The target is a LuxR C-terminal-related transcriptional regulator from Klebsiella quasipneumoniae.

Target sequence: PPADKLYIAIPDSYNLTRKETFLISLLMGGMPLCHVASTMQLTIKRVYYYRSRVLSKLAVKNNVELVTKVQGMVLRHYRQETGHEIVSLR

Starting binder: SSEEEAILLLNRLLAEIAEEEKDKTLVNFLKGIVLGPELVRKVMRVARRAVREMRKKSEEEREEIRRKAKEEIRKHLKEYIKEVFEED

Every structure and binding outcome here is predicted by computation, not measured.

## Step 1: Y80L

Problem: Tyr80, in the binder's fourth helix, rests against target Arg18. Does Y80L weaken predicted binding?

Solution: Yes, greatly, so the starting design remains the current lead. Leu80 still touches Arg18, but binder Glu87 loses its hydrogen bonds to the backbone of target Arg18 and Lys19. A flat ring may support this corner better than a branched chain.

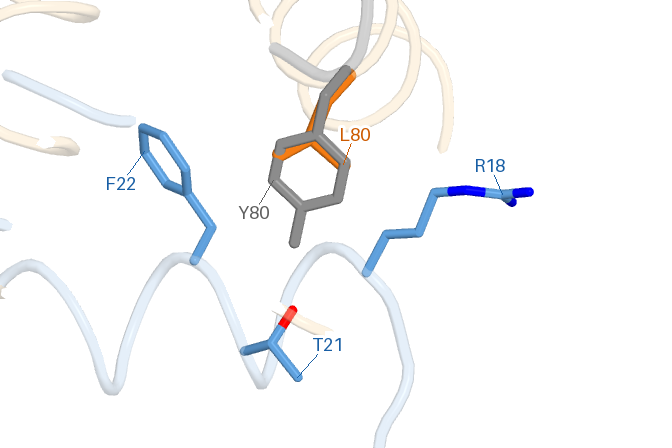
Y80L, with the old side chain gray, the new one orange, and target Arg18, Thr21 and Phe22 blue. Throughout, dashed lines are the polar contacts of just the one model drawn; some don't hold up in repeat predictions, and the text doesn't count them.

## Step 2: G32N

Problem: Gly32, in the binder's second helix, only grazes target Ser25, Met28 and Gly29. How would binding shift with G32N?

Solution: It would likely weaken, so the edit is dropped. Asn32 meets Met28, but binder Val34 loses that contact and binder Phe29 loses its backbone hydrogen bond to Ser25. There is probably little room for a side chain here.

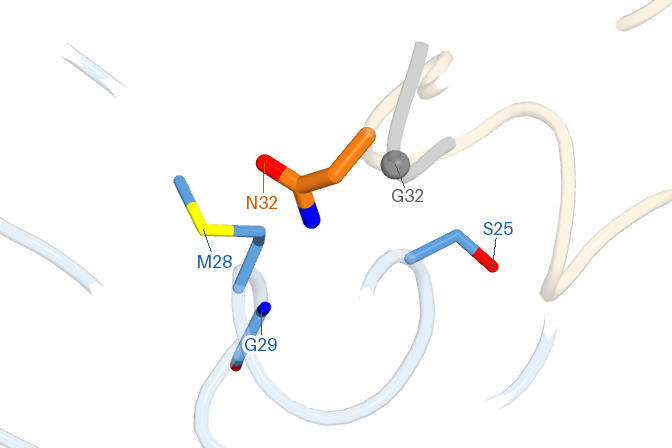
G32N beside target Ser25, Met28 and Gly29.

## Step 3: A15R and K24E

Problem: Neither Ala15, in the binder's first helix, nor Lys24, in its second, steadily touches the target. Do A15R and K24E together leave binding unchanged?

Solution: No, predicted binding goes up, and this becomes the current lead. Arg15 forms a salt bridge with target Asp4, and binder Glu4 gains a hydrogen bond to target Tyr78. Glu24 makes no steady contact. Arginine's reach may help, but neither edit is tested alone.

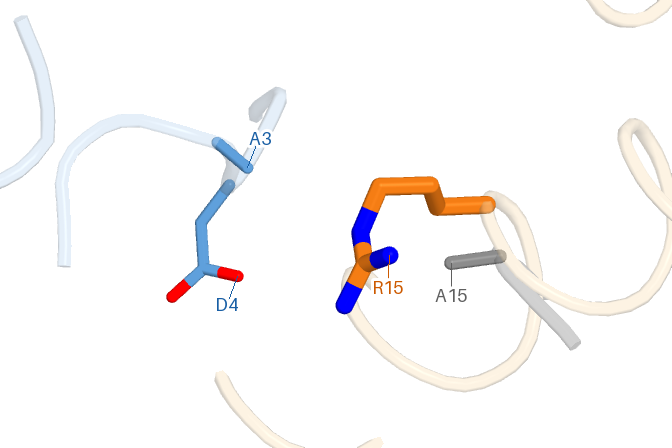
A15R beside target Ala3 and Asp4.

## Step 4: Y80F

Problem: In the current lead, binder Tyr80 touches target Arg18 and hydrogen-bonds to its backbone. Would switching to the Y80F variant improve our hit?

Solution: Yes, a predicted improvement, making it the current lead. Phe80 gives up the hydrogen bond but touches target Thr21 and Phe22 as well as Arg18. Without the hydroxyl, the ring probably settles more fully against this patch.

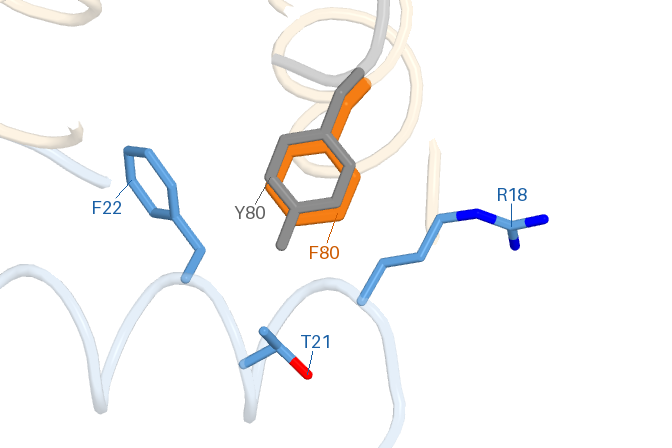
Y80F beside target Arg18, Thr21 and Phe22.

## Step 5: F85K

Problem: Phe85, in the binder's fourth helix, lies against target Met40 and Gln41. Does the F85K variant bind less well than the current lead?

Solution: Yes, less well by prediction, so Phe85 stays. Lys85 leaves both partners and only brushes target Thr39. A flexible, charged chain likely covers methionine poorly compared with a nonpolar ring.

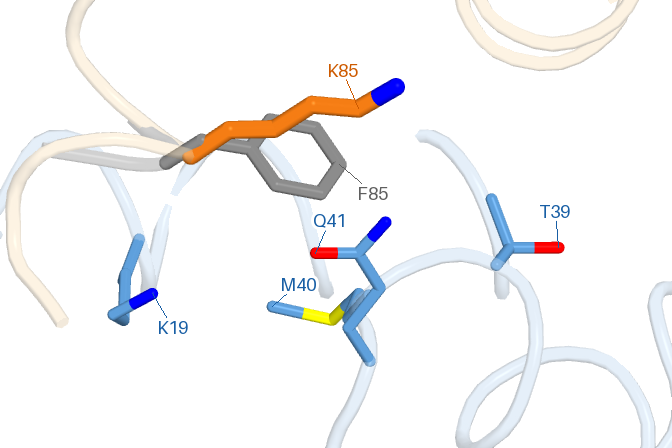
F85K beside target Lys19, Thr39, Met40 and Gln41.

## Step 6: N11L

Problem: Asn11, in the binder's first helix, touches target Leu6 and Tyr7 and hydrogen-bonds to the Tyr7 backbone. Does N11L make this a weaker binder?

Solution: Yes, predicted binding is weaker, and Asn11 stays. Leu11 retains only the Tyr7 contact, and binder Glu3 and Glu4 slip from target Glu81 and Thr82, respectively. Leucine cannot supply the amide's hydrogen bond, which probably anchors this helix.

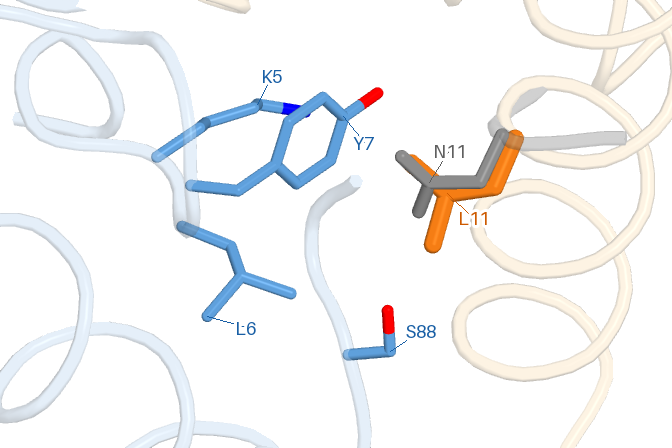
N11L beside target Lys5, Leu6, Tyr7 and Ser88.

## Step 7: F80S

Problem: Binder Phe80 covers target Arg18, Thr21 and Phe22. What would F80S do to binding?

Solution: It would likely weaken sharply, so Phe80 stays. Ser80 has no steady contact, and the binder's first helix loses touch with target Glu81 and Thr82. Serine seems far too small to replace the ring.

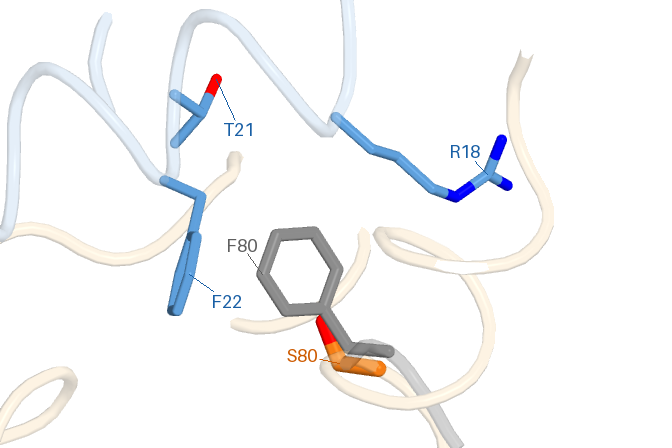
F80S beside target Arg18, Thr21 and Phe22.

## Step 8: F85N

Problem: Binder Phe85 touches target Met40 and Gln41. Does F85N leave binding unchanged?

Solution: No, predicted binding goes down, and the edit is discarded. Asn85 keeps both partners, though binder Glu87 loosens from target Arg18. Taken with the lysine result, this suggests that the site favors a broad nonpolar surface.

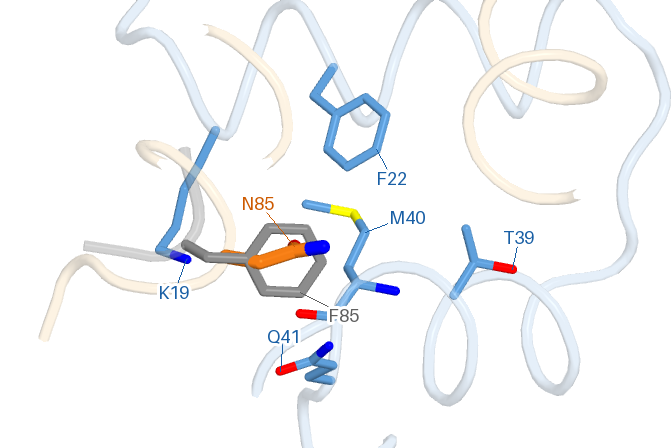
F85N beside target Lys19, Phe22, Thr39, Met40 and Gln41.

## Step 9: F80E and D88Q

Problem: Binder Phe80 lies against target Arg18, Thr21 and Phe22, while the binder's terminal Asp88 skims target Lys19 and Tyr50. Would adopting F80E with D88Q improve our hit?

Solution: No, a predicted setback, and neither is kept. Glu80 forms a salt bridge with Arg18 but leaves Thr21 and Phe22, while binder Glu87 loses its own bridge to Arg18. Gln88 has no steady partner. The acid may merely displace an existing charge pair, though the two edits' effects cannot be separated.

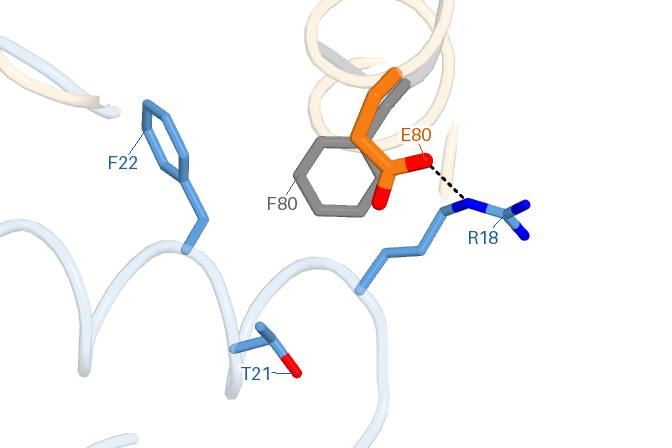
F80E beside target Arg18, Thr21 and Phe22.

## Step 10: V34L

Problem: Val34, in the loop after the binder's second helix, nestles among target Ile8, Ile10, Ile24, Ser25 and Met28, with a backbone hydrogen bond to Ser25. Does the V34L variant bind less well than the current lead?

Solution: Yes, its modelled binding is poorer, so Val34 stays. Leu34 loses the Met28 contact and the hydrogen bond. This largely hydrophobic pocket may be too tight for the extra carbon.

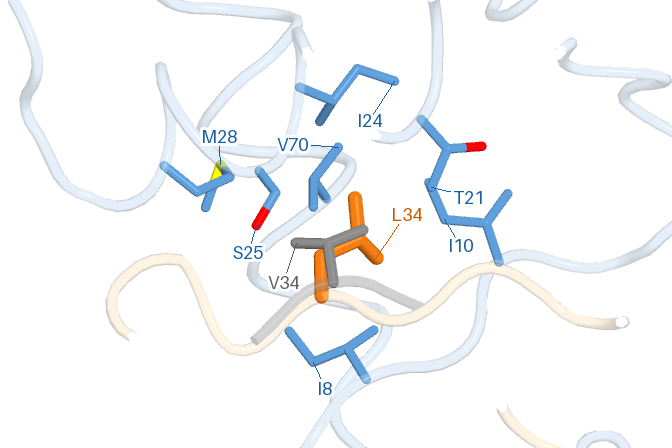
V34L among target Ile8, Ile10, Thr21, Ile24, Ser25, Met28 and Val70.

## Step 11: R41Q

Problem: Arg41, in the binder's third helix, forms a salt bridge with target Asp12. Does R41Q weaken the binder?

Solution: No, predicted binding is about the same, and the current lead stands. Gln41 makes no steady contact. The bridge apparently adds little, perhaps because water competes for both charges.

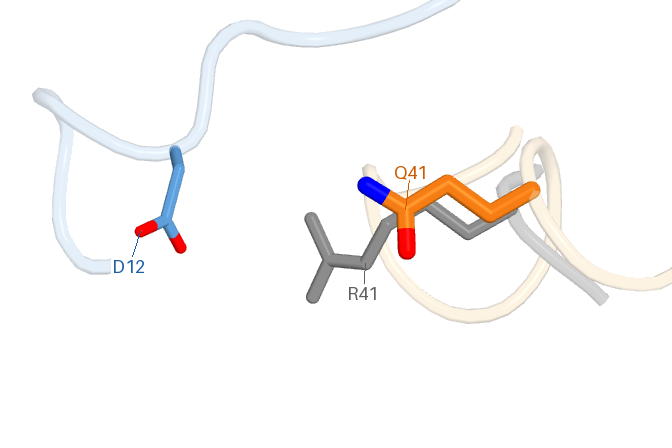
R41Q beside target Asp12.

## Step 12: V40N

Problem: Val40, in the binder's third helix, touches target Tyr7 and Ala9. How would binding shift if the binder took on V40N?

Solution: It would probably strengthen, and this becomes the current lead. Asn40 keeps only Ala9, while binder Ile7 gains contact with target Tyr7, and binder Glu83 with target Arg18. A small repositioning may be responsible, but the contacts do not clearly explain the gain.

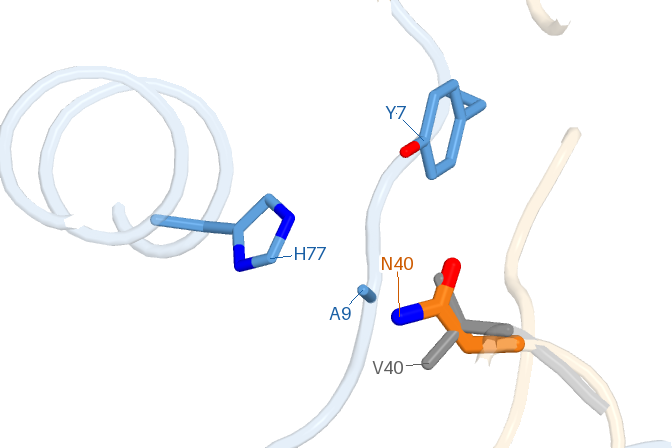
V40N beside target Tyr7, Ala9 and His77.

## Step 13: N28D

Problem: Asn28, in the binder's second helix, leans on target Met31. Does N28D leave binding unchanged?

Solution: Yes, essentially unchanged in the prediction, and Asn28 stays. Asp28 makes the same contact, suggesting that shape matters more than charge here.

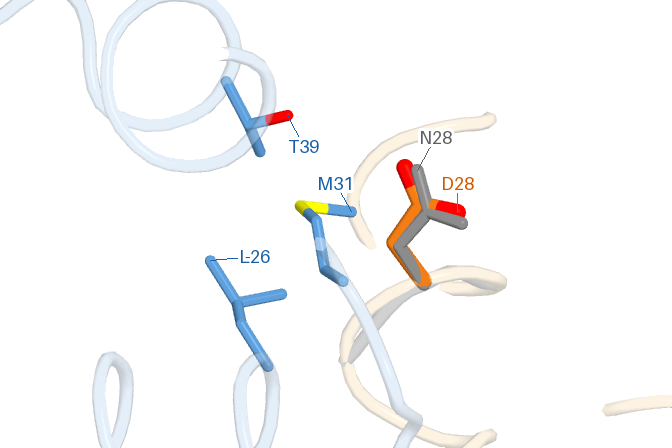
N28D beside target Leu26, Met31 and Thr39.

## Step 14: I81A and E87Q

Problem: Ile81, in the binder's fourth helix, lightly brushes target Phe22. Glu87, in the binder's tail, hydrogen-bonds to the backbone of target Arg18 and Lys19 and forms a salt bridge with Arg18. Would taking on I81A with E87Q improve our hit?

Solution: No, a large predicted setback, so both are dropped. Neither new residue steadily touches the target. Losing the carboxylate's network is a plausible cause, but shrinking Ile81 could also unsettle the helix, and neither edit is isolated.

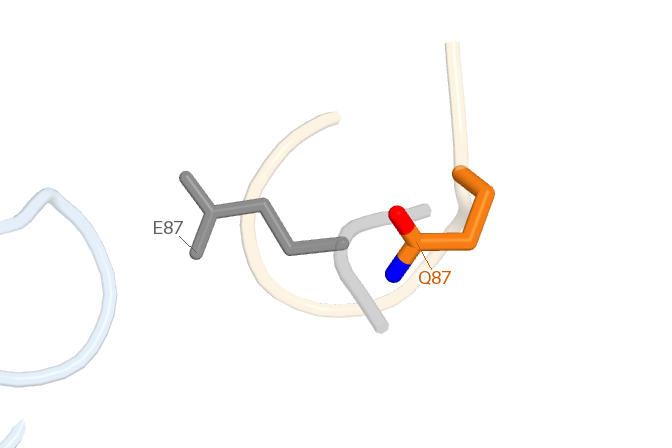
E87Q, with the old binder laid onto the new pose and no target residue close enough to draw.

## Step 15: E4N

Problem: Glu4, in the binder's first helix, hydrogen-bonds to target Tyr78 and His84 and touches Thr82. Does the E4N variant bind less well than the current lead?

Solution: No, it is predicted to bind about as well, and Glu4 stays. Asn4 trades those partners for target Ile86. Hydrogen bonds near the binder's tip may be too exposed to contribute much.

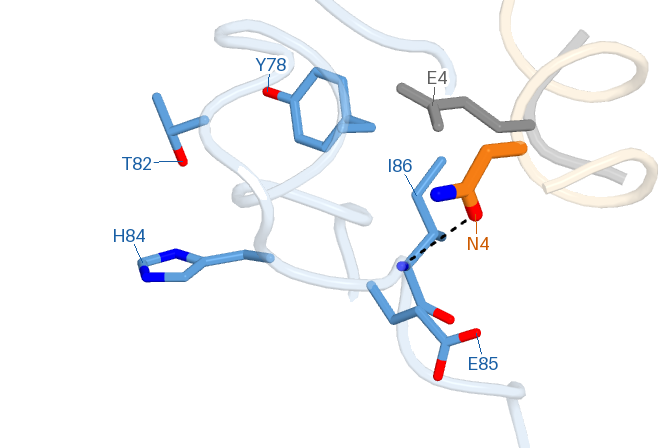
E4N beside target Tyr78, Thr82, His84, Glu85 and Ile86.

## Step 16: I7L

Problem: Ile7, in the binder's first helix, meets target Tyr7, Tyr78 and Glu81. Does I7L make this a weaker binder?

Solution: No, predicted binding hardly moves, and the current lead is retained. Leu7 touches target Tyr7 and His77, and binder Asn40 gains a hydrogen bond to Tyr7. Either hydrophobic shape seems to suit this aromatic surface.

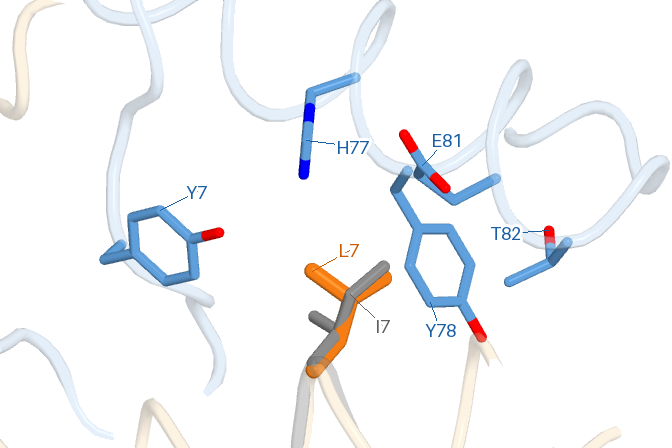
I7L beside target Tyr7, His77, Tyr78, Glu81 and Thr82.

## Step 17: P37R and E38K

Problem: In the binder's third helix, Pro37 touches target Asp12 and Glu38 forms a salt bridge with target Arg18. How would binding shift with P37R and E38K together?

Solution: It would likely weaken, so neither is kept. Arg37 gains a salt bridge with Asp12, but Lys38 puts a positive charge near Arg18. Repulsion may outweigh the new bridge, although losing proline's rigidity could also contribute.

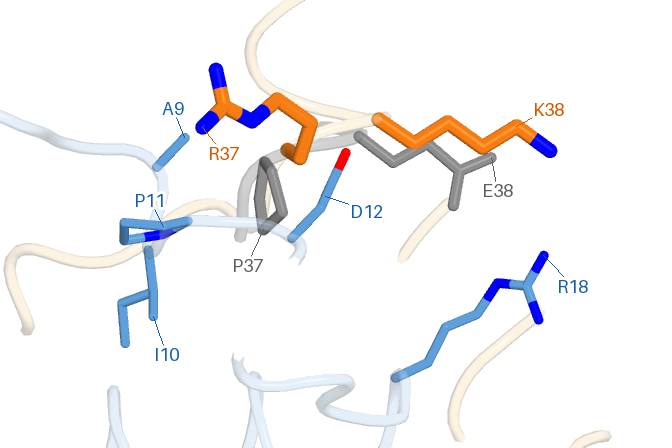
P37R and E38K beside target Ala9, Ile10, Pro11, Asp12 and Arg18.

## Step 18: F29Y

Problem: Phe29, in the binder's second helix, lies against target Phe22 and Ser25, its backbone hydrogen-bonded to Ser25. Does F29Y leave binding unchanged?

Solution: Yes, predicted binding is much the same, and Phe29 stays. Tyr29 preserves these contacts, so the ring probably does the work while the hydroxyl is merely tolerated.

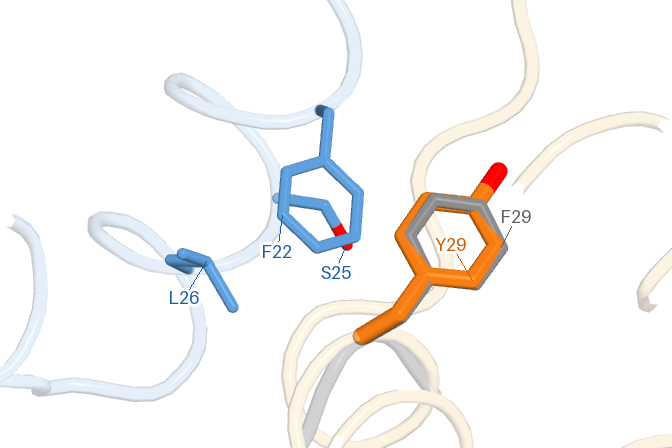
F29Y beside target Phe22, Ser25 and Leu26.

## Step 19: V34I

Problem: Binder Val34 occupies the pocket of target Ile8, Ile10, Ile24, Ser25 and Met28. Would swapping the current lead for the V34I variant improve our hit?

Solution: No, a predicted setback, so Val34 remains. Ile34 reaches target Val70 but loses Ile24 and the backbone hydrogen bond to Ser25. As with leucine, added bulk probably nudges the loop out of place.

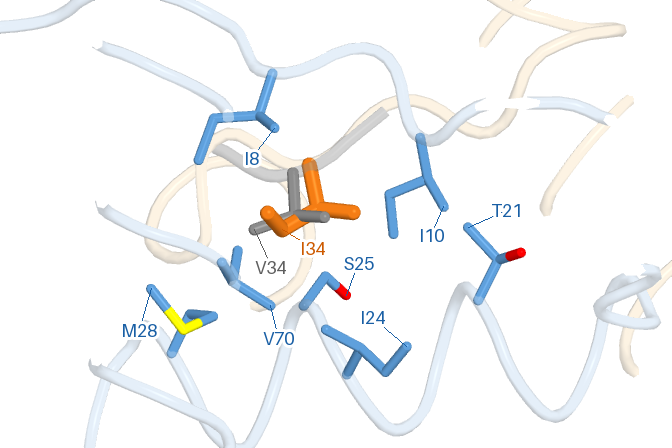
V34I among target Ile8, Ile10, Thr21, Ile24, Ser25, Met28 and Val70.

## What this target favors

The best design comes from step 12 and carries A15R, K24E, V40N and Y80F. It is predicted to bind far better than the start, with a confidently modelled interface.

Final binder: SSEEEAILLLNRLLREIAEEEKDETLVNFLKGIVLGPELNRKVMRVARRAVREMRKKSEEEREEIRRKAKEEIRKHLKEFIKEVFEED

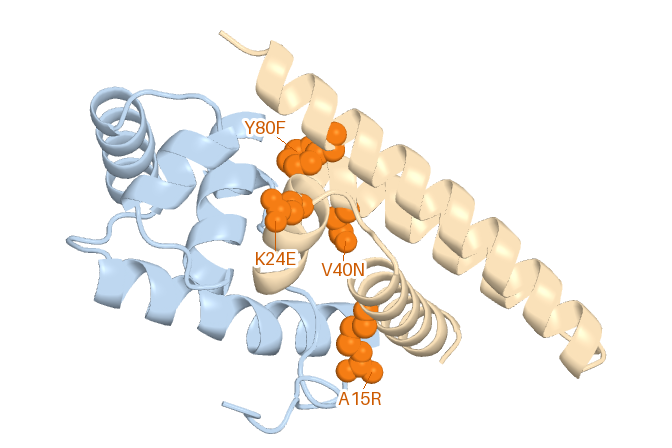
The final complex, with the target pale blue, the binder pale orange and the changed side chains as orange spheres.

The predictions favor a closely fitted central loop: binder Val34 fills the hydrophobic pocket, while its neighbors Ile33 and Leu35 pair their backbones with target Ile8. On the fourth helix, they favor phenylalanine at binder position 80, against target Arg18 and Phe22, and at 85, against target Met40.

Among polar binder residues, they favor Asn11 for bonding to the target's backbone, and asparagine over valine at 40. Acidic Glu38 and Glu87 near target Arg18, and Arg15 with Glu24, also appear favorable, though the evidence comes from paired edits. Binder positions 4, 7, 28, 29 and 41 tolerate the replacements tried.

The predictions argue against extra bulk at binder positions 32 and 34, losing the ring at 80 or 85, a nonpolar residue at 11 and, less certainly, positive charge facing target Arg18.